# Changing a nanobody against MoaC

The target is MoaC, a probable cyclic pyranopterin monophosphate synthase from Pyrobaculum aerophilum. The site spans loops, helices and strands, and includes many lysines.

Target sequence: MIVDISKKPDVFRYARASANADVKKCNTAVAAKAATVASRYLPFLHPLPLSATAWCKDGKFYVEGIAHWQTGVEMDVLFGVLVGLLGSGAVKIENLRVEIKQKQTTPPIIENVNTSEAPITREGDLVASAYGRMKVVNLDIVKNPVEKGHPIYAAQTAAALNAKRLCELLGGPCPSVQHFKIEIITSDSVEVRTFIKARDITPAPEALFSAGVALLTIWDMIKKYEKDENGQYPYTYISELHLD

Starting nanobody: EVQLVESGGGLVQPGGSLTLSCAASGFTFSSYWLAWYRQAPGKKRELVAGISSGGYTVYMDSVKGRFTISRDNAKNSVYLQMNSLRAEDTAVYYCAAEYGDSYIDYWGQGTLVTVSS

All structures and binding effects here, however plausible, are computed predictions rather than measurements. Each step changes the baseline, the best binder so far. Numbering runs sequentially along each chain, not by an antibody scheme, and residues are the binder's unless assigned to the target.

## Tyrosine 56 to aspartate, valine 58 to tryptophan

In CDR2, Tyr56 lies along target residues Pro145 to Glu147, hydrogen-bonding to their backbone, while Val58 meets target Ile141 and Tyr225. What happens when both change?

Predicted affinity falls sharply, and no reliable pose emerges. Losing the tyrosine ring, placing an acid near target Glu147 or crowding position 58 could each contribute.

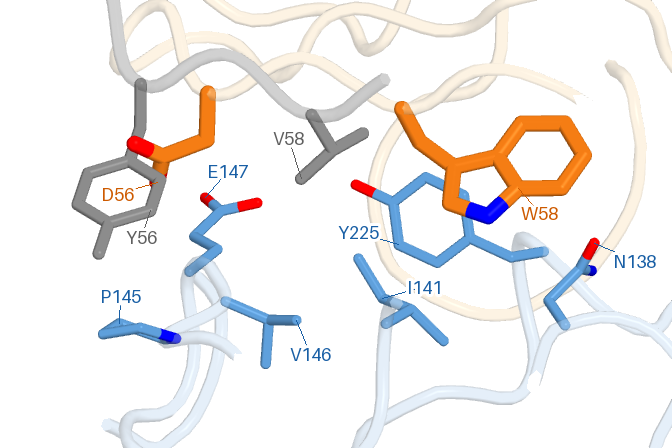
Tyrosine 56 to aspartate and valine 58 to tryptophan, old side chains gray and new orange, with target residues including Ile141, Glu147 and Tyr225 in blue. In every panel, a dashed line is a polar contact in that particular model; the text follows the consensus of the predictions, so the two can differ.

## Tyrosine 56 to lysine, aspartate 61 to lysine

What if lysines replace Tyr56, on the target's Pro145 loop, and framework Asp61, which touches the similarly charged target Asp140?

Predicted affinity decreases, and the pose is uncertain. Any relief of charge repulsion seems outweighed, perhaps by the loss of tyrosine packing.

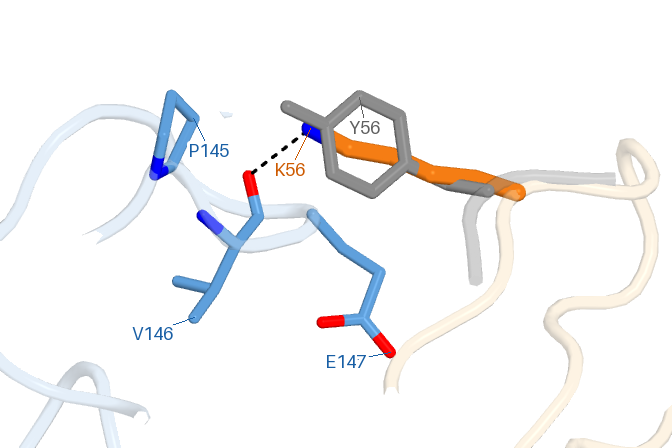
Tyrosine 56 to lysine beside target Pro145, Val146 and Glu147.

## Glutamate 98 to glutamine, tyrosine 99 to asparagine, aspartate 101 to leucine

In CDR3, Glu98 touches target Lys224, Tyr99 rests against target Asp4, Ile5, Lys7 and Lys8, and Asp101 forms salt bridges with target Lys148 and Lys224. How does replacing all three fare?

It is predicted to impair binding severely, leaving no dependable pose. Removing two acids and an aromatic ring from among target lysines is a plausible cause.

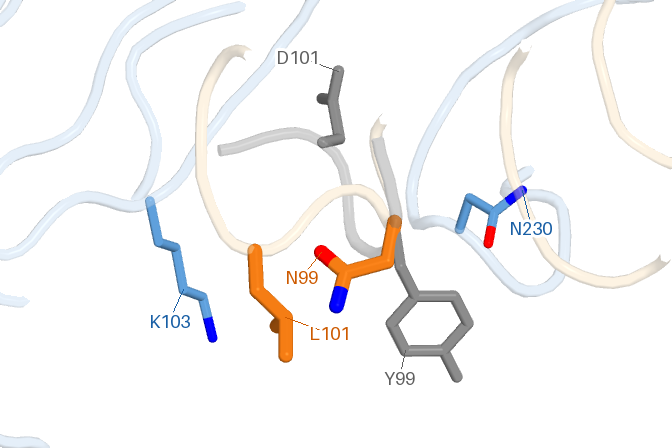
Aspartate 101 to leucine and tyrosine 99 to asparagine, with the old binder overlaid on the new pose and target Lys103 and Asn230 drawn.

## Tyrosine 56 to aspartate, valine 58 to leucine, tyrosine 99 to tryptophan

Tyr56 and Val58 cover target Val146 and Ile141 respectively, and Tyr99 hydrogen-bonds to target Asp4 and Lys7. What follows from changing both loops together?

Predicted affinity is much lower. Without a trustworthy pose, no single change can be blamed, and the starting design remains the baseline.

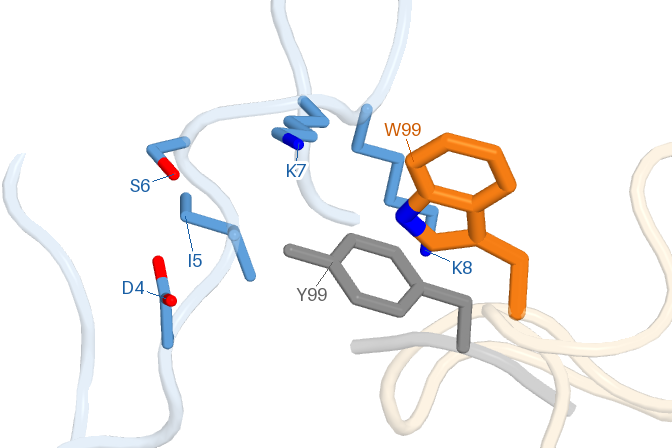
Tyrosine 99 to tryptophan beside target residues Asp4 through Lys8.

## Tryptophan 33 to aspartate, glycine 50 to tyrosine, tyrosine 56 to serine

Trp33 in CDR1 leans on target Lys224 and Tyr225, Gly50 in CDR2 has no lasting contact, and Tyr56 lines the target's Pro145 loop. What does this combination do?

Predicted affinity rises slightly, and all three changes enter the baseline. Asp33 forms a salt bridge with target Lys224, though it sits near the acidic target Glu147. Tyr50 takes over the tryptophan's packing partners, while Ser56 loses touch with the target. Keeping aromatic packing while adding a charge pair may offset that loss.

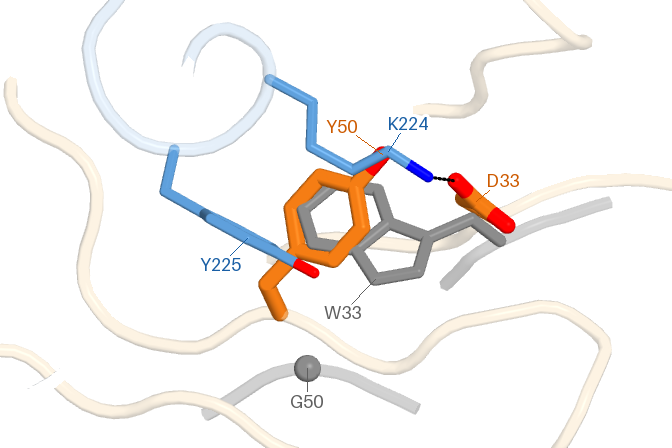
Tryptophan 33 to aspartate and glycine 50 to tyrosine beside target Lys224 and Tyr225.

## Valine 58 to isoleucine, tyrosine 103 to tryptophan

Val58 contacts target Ile141 and Tyr225, and Tyr103 in CDR3 lies on the target strand from Lys101 to Lys103. Does enlarging both matter?

Predicted affinity is about the same, so neither change is kept. Ile58 also reaches target Val146, while Trp103 stays on the strand but lacks the tyrosine's hydrogen bond. Small gains and losses may cancel.

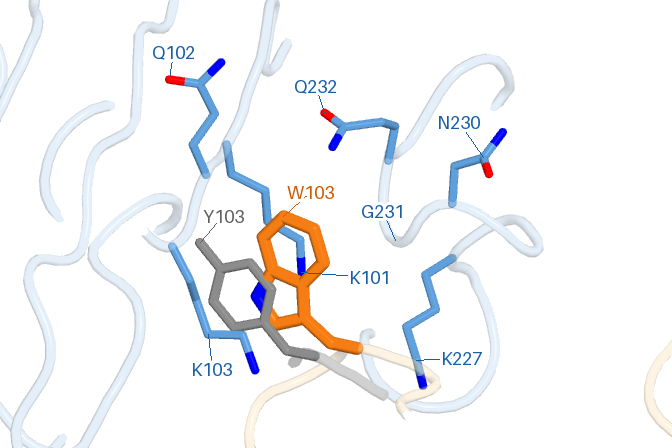
Tyrosine 103 to tryptophan near target Lys101, Gln102 and Lys103.

## Valine 58 to leucine, glycine 100 to isoleucine, serine 102 to glutamate

Val58 sits against target Ile141 and Tyr225. In CDR3, Gly100 grazes target Val3, and the Ser102 backbone hydrogen-bonds to target Lys101 and Lys227. How do larger residues fare?

Predicted affinity falls steeply, with no convincing pose. Leucine may fit poorly, or CDR3 may need glycine's small size and flexibility, but these effects cannot be separated from glutamate's.

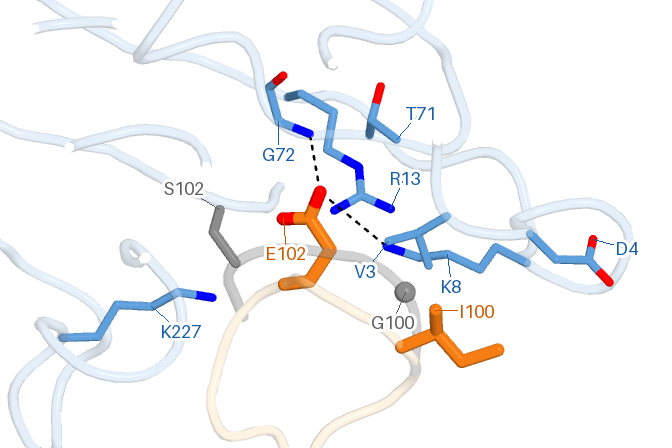
Serine 102 to glutamate and glycine 100 to isoleucine near target Val3, Lys8 and Arg13.

## Valine 58 to tyrosine

What if only Val58 changes, where it meets target Ile141 and Tyr225?

This alone is predicted to impair binding greatly, and the pose becomes unreliable. The spot probably suits compact side chains branched near the backbone: isoleucine is tolerated, whereas designs with leucine, tyrosine or tryptophan all fare poorly.

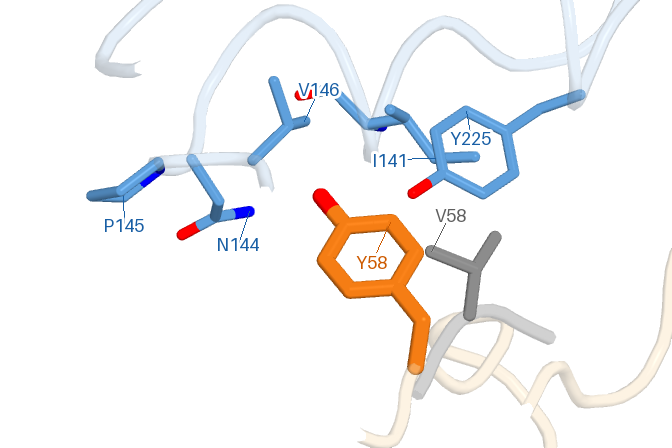
Valine 58 to tyrosine among target Ile141, Val146 and Tyr225.

## Serine 56 to arginine, aspartate 61 to lysine, serine 102 to aspartate

Ser56 has no stable partner, Asp61 lies near target Asp140, and Ser102 reaches target Lys101 and Lys227 through its backbone. What comes of redistributing charge here?

Predicted affinity increases greatly, making this the baseline. Asp102 forms salt bridges with target Lys8 and Arg13, Arg56 settles against target Val146 and Glu147, and Lys61 only brushes target Asp140. Tyr99 also gains hydrogen bonds, although Asp105 loses a salt bridge. The new charge pairs and reduced repulsion probably help, but no change is tested alone.

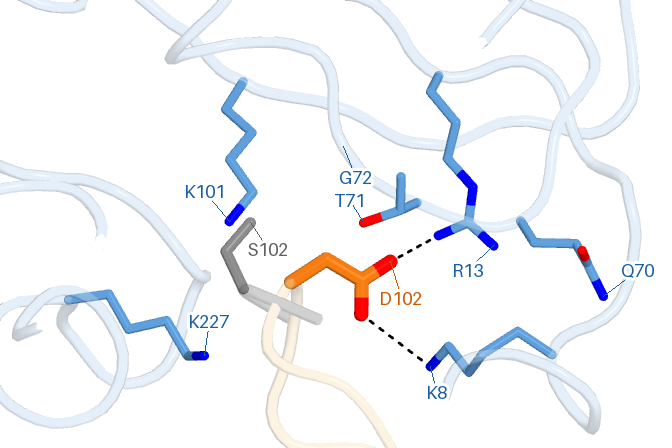
Serine 102 to aspartate near target Lys8, Arg13 and Lys101.

## Serine 52 to histidine, lysine 61 to glutamine, aspartate 101 to glutamate, tyrosine 103 to phenylalanine

Ser52 in CDR2 hydrogen-bonds to target Glu147, Lys61 skims target Asp140, Asp101 pairs with target Lys148 and Lys223, and Tyr103 bonds to the target strand's backbone. How does the design respond?

Predicted affinity is slightly higher, and all four changes carry forward. His52 hydrogen-bonds to both target Glu147 and Tyr225, which may explain the gain. Glu101 preserves the salt bridges, Phe103 keeps the packing without the hydrogen bonds, and Gln61 makes no persistent contact.

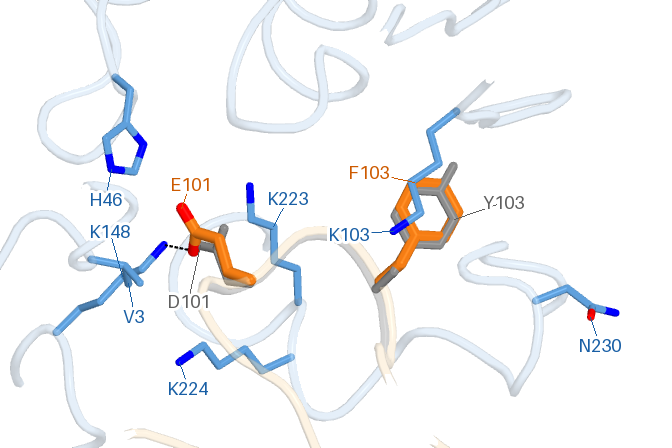
Aspartate 101 to glutamate and tyrosine 103 to phenylalanine near target Lys103, Lys148 and Lys223.

## Isoleucine 104 to glutamine

Ile104 in CDR3 scarcely reaches target Lys227. Does a polar side chain make a difference?

Predicted affinity holds roughly steady, and the baseline stays. Gln104 hydrogen-bonds to the backbone of target Asp228, but Arg56 loses its bond to target Pro145, possibly an even trade.

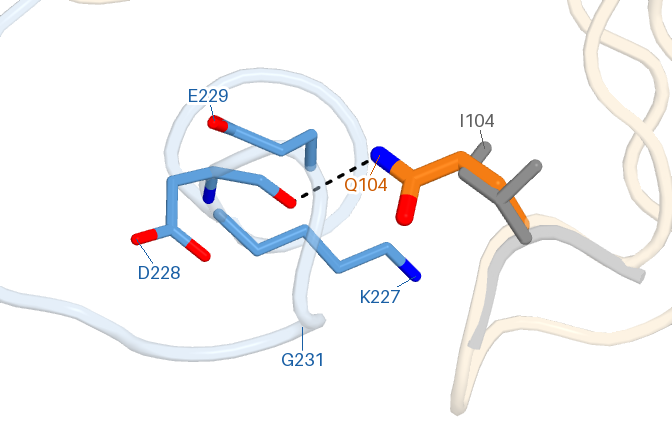
Isoleucine 104 to glutamine beside target Lys227, Asp228 and Glu229.

## Serine 53 to lysine, phenylalanine 103 to tyrosine

Ser53 in CDR2 has no regular contact, while Phe103 rests on target Lys101 to Lys103, Asn230 and Gly231. What do an added charge and hydroxyl bring?

Predicted affinity is probably lower, so both are dropped. Tyr103 regains hydrogen bonds to the target backbone, Lys53 hardly meets target Glu147, and framework Lys64 loses its salt bridge to target Asp140. Extra positive charge may be unwelcome at this lysine-rich site.

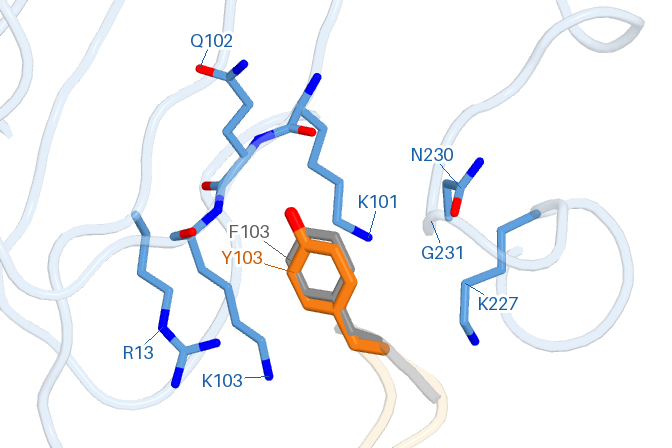
Phenylalanine 103 to tyrosine beside target Lys101, Gln102 and Lys103.

## Arginine 56 to asparagine, threonine 57 to isoleucine, phenylalanine 103 to tyrosine

Arg56 contacts target Pro145 and Val146, neighboring Thr57 has no consistent partner, and Phe103 covers the target strand. What happens when these change together?

Predicted affinity barely moves, and the baseline stands. Asn56 makes only glancing contact, Ile57 nothing lasting, and Tyr103 again hydrogen-bonds to the strand. Those bonds may do little more than replace bonds to water.

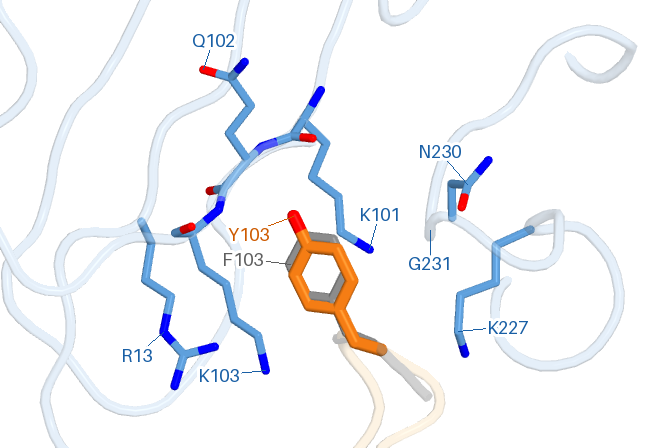
Phenylalanine 103 to tyrosine with target Lys101 through Lys103, Asn230 and Gly231.

## Arginine 56 to asparagine

Arg56 hydrogen-bonds to the backbone of target Pro145 and touches target Val146. What does replacing it alone do?

Predicted affinity is essentially unchanged, and arginine stays. Asn56 has no lasting contact, suggesting that arginine's contacts add little and that the earlier large gain owes more to position 102 or 61.

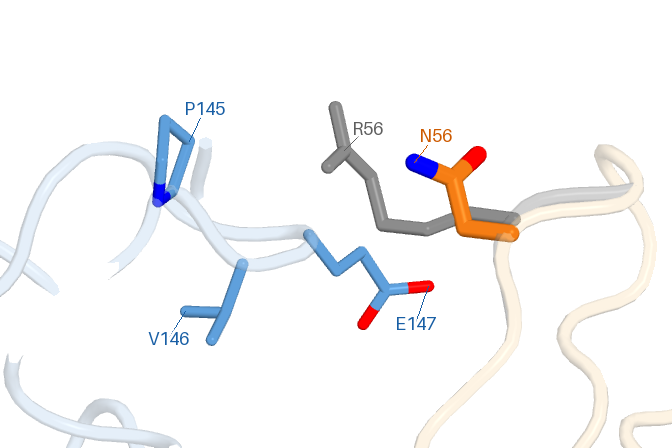
Arginine 56 to asparagine beside target Pro145, Val146 and Glu147.

## The resulting design

The best design overall carries Asp33, Tyr50, His52, Arg56, Gln61, Glu101, Asp102 and Phe103, and its predicted affinity is far higher than the starting nanobody's.

Final sequence: EVQLVESGGGLVQPGGSLTLSCAASGFTFSSYDLAWYRQAPGKKRELVAYIHSGGRTVYMQSVKGRFTISRDNAKNSVYLQMNSLRAEDTAVYYCAAEYGEDFIDYWGQGTLVTVSS

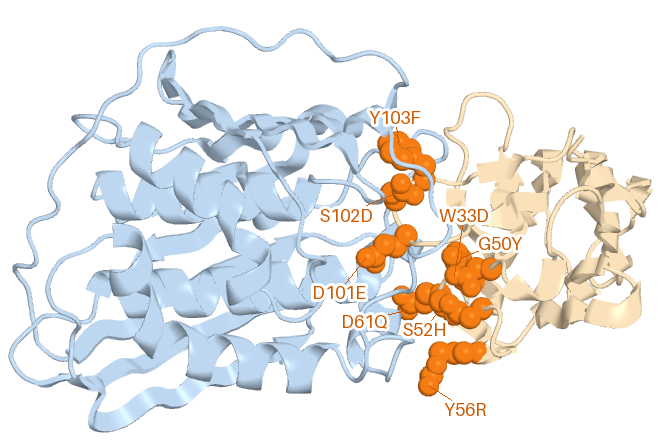
The final complex, target pale blue and binder pale orange, with side chains that differ from the start as orange spheres.

## What does this target want from a binder?

The predictions favor acids facing the target's basic residues: Asp33 at target Lys224, either acid at position 101 for target Lys148 and Lys223, and Asp102 at target Lys8 and Arg13. They also favor rings alongside these charge pairs, with Tyr50 and His52 on target Tyr225, Tyr99 along target Asp4 to Lys8, and an aromatic residue at 103 on the target strand. Most of this evidence comes from grouped changes, so individual contributions remain inferred.

Position 58 does best with valine or isoleucine, while extra hydrogen bonds from 56, 103 or 104 bring no clear predicted gain. The predictions argue against bulky rings at 58 and, less certainly, against leucine there, aspartate at 56, lysine at 53, replacing Tyr99 or Gly100, and stripping CDR3 of its acids.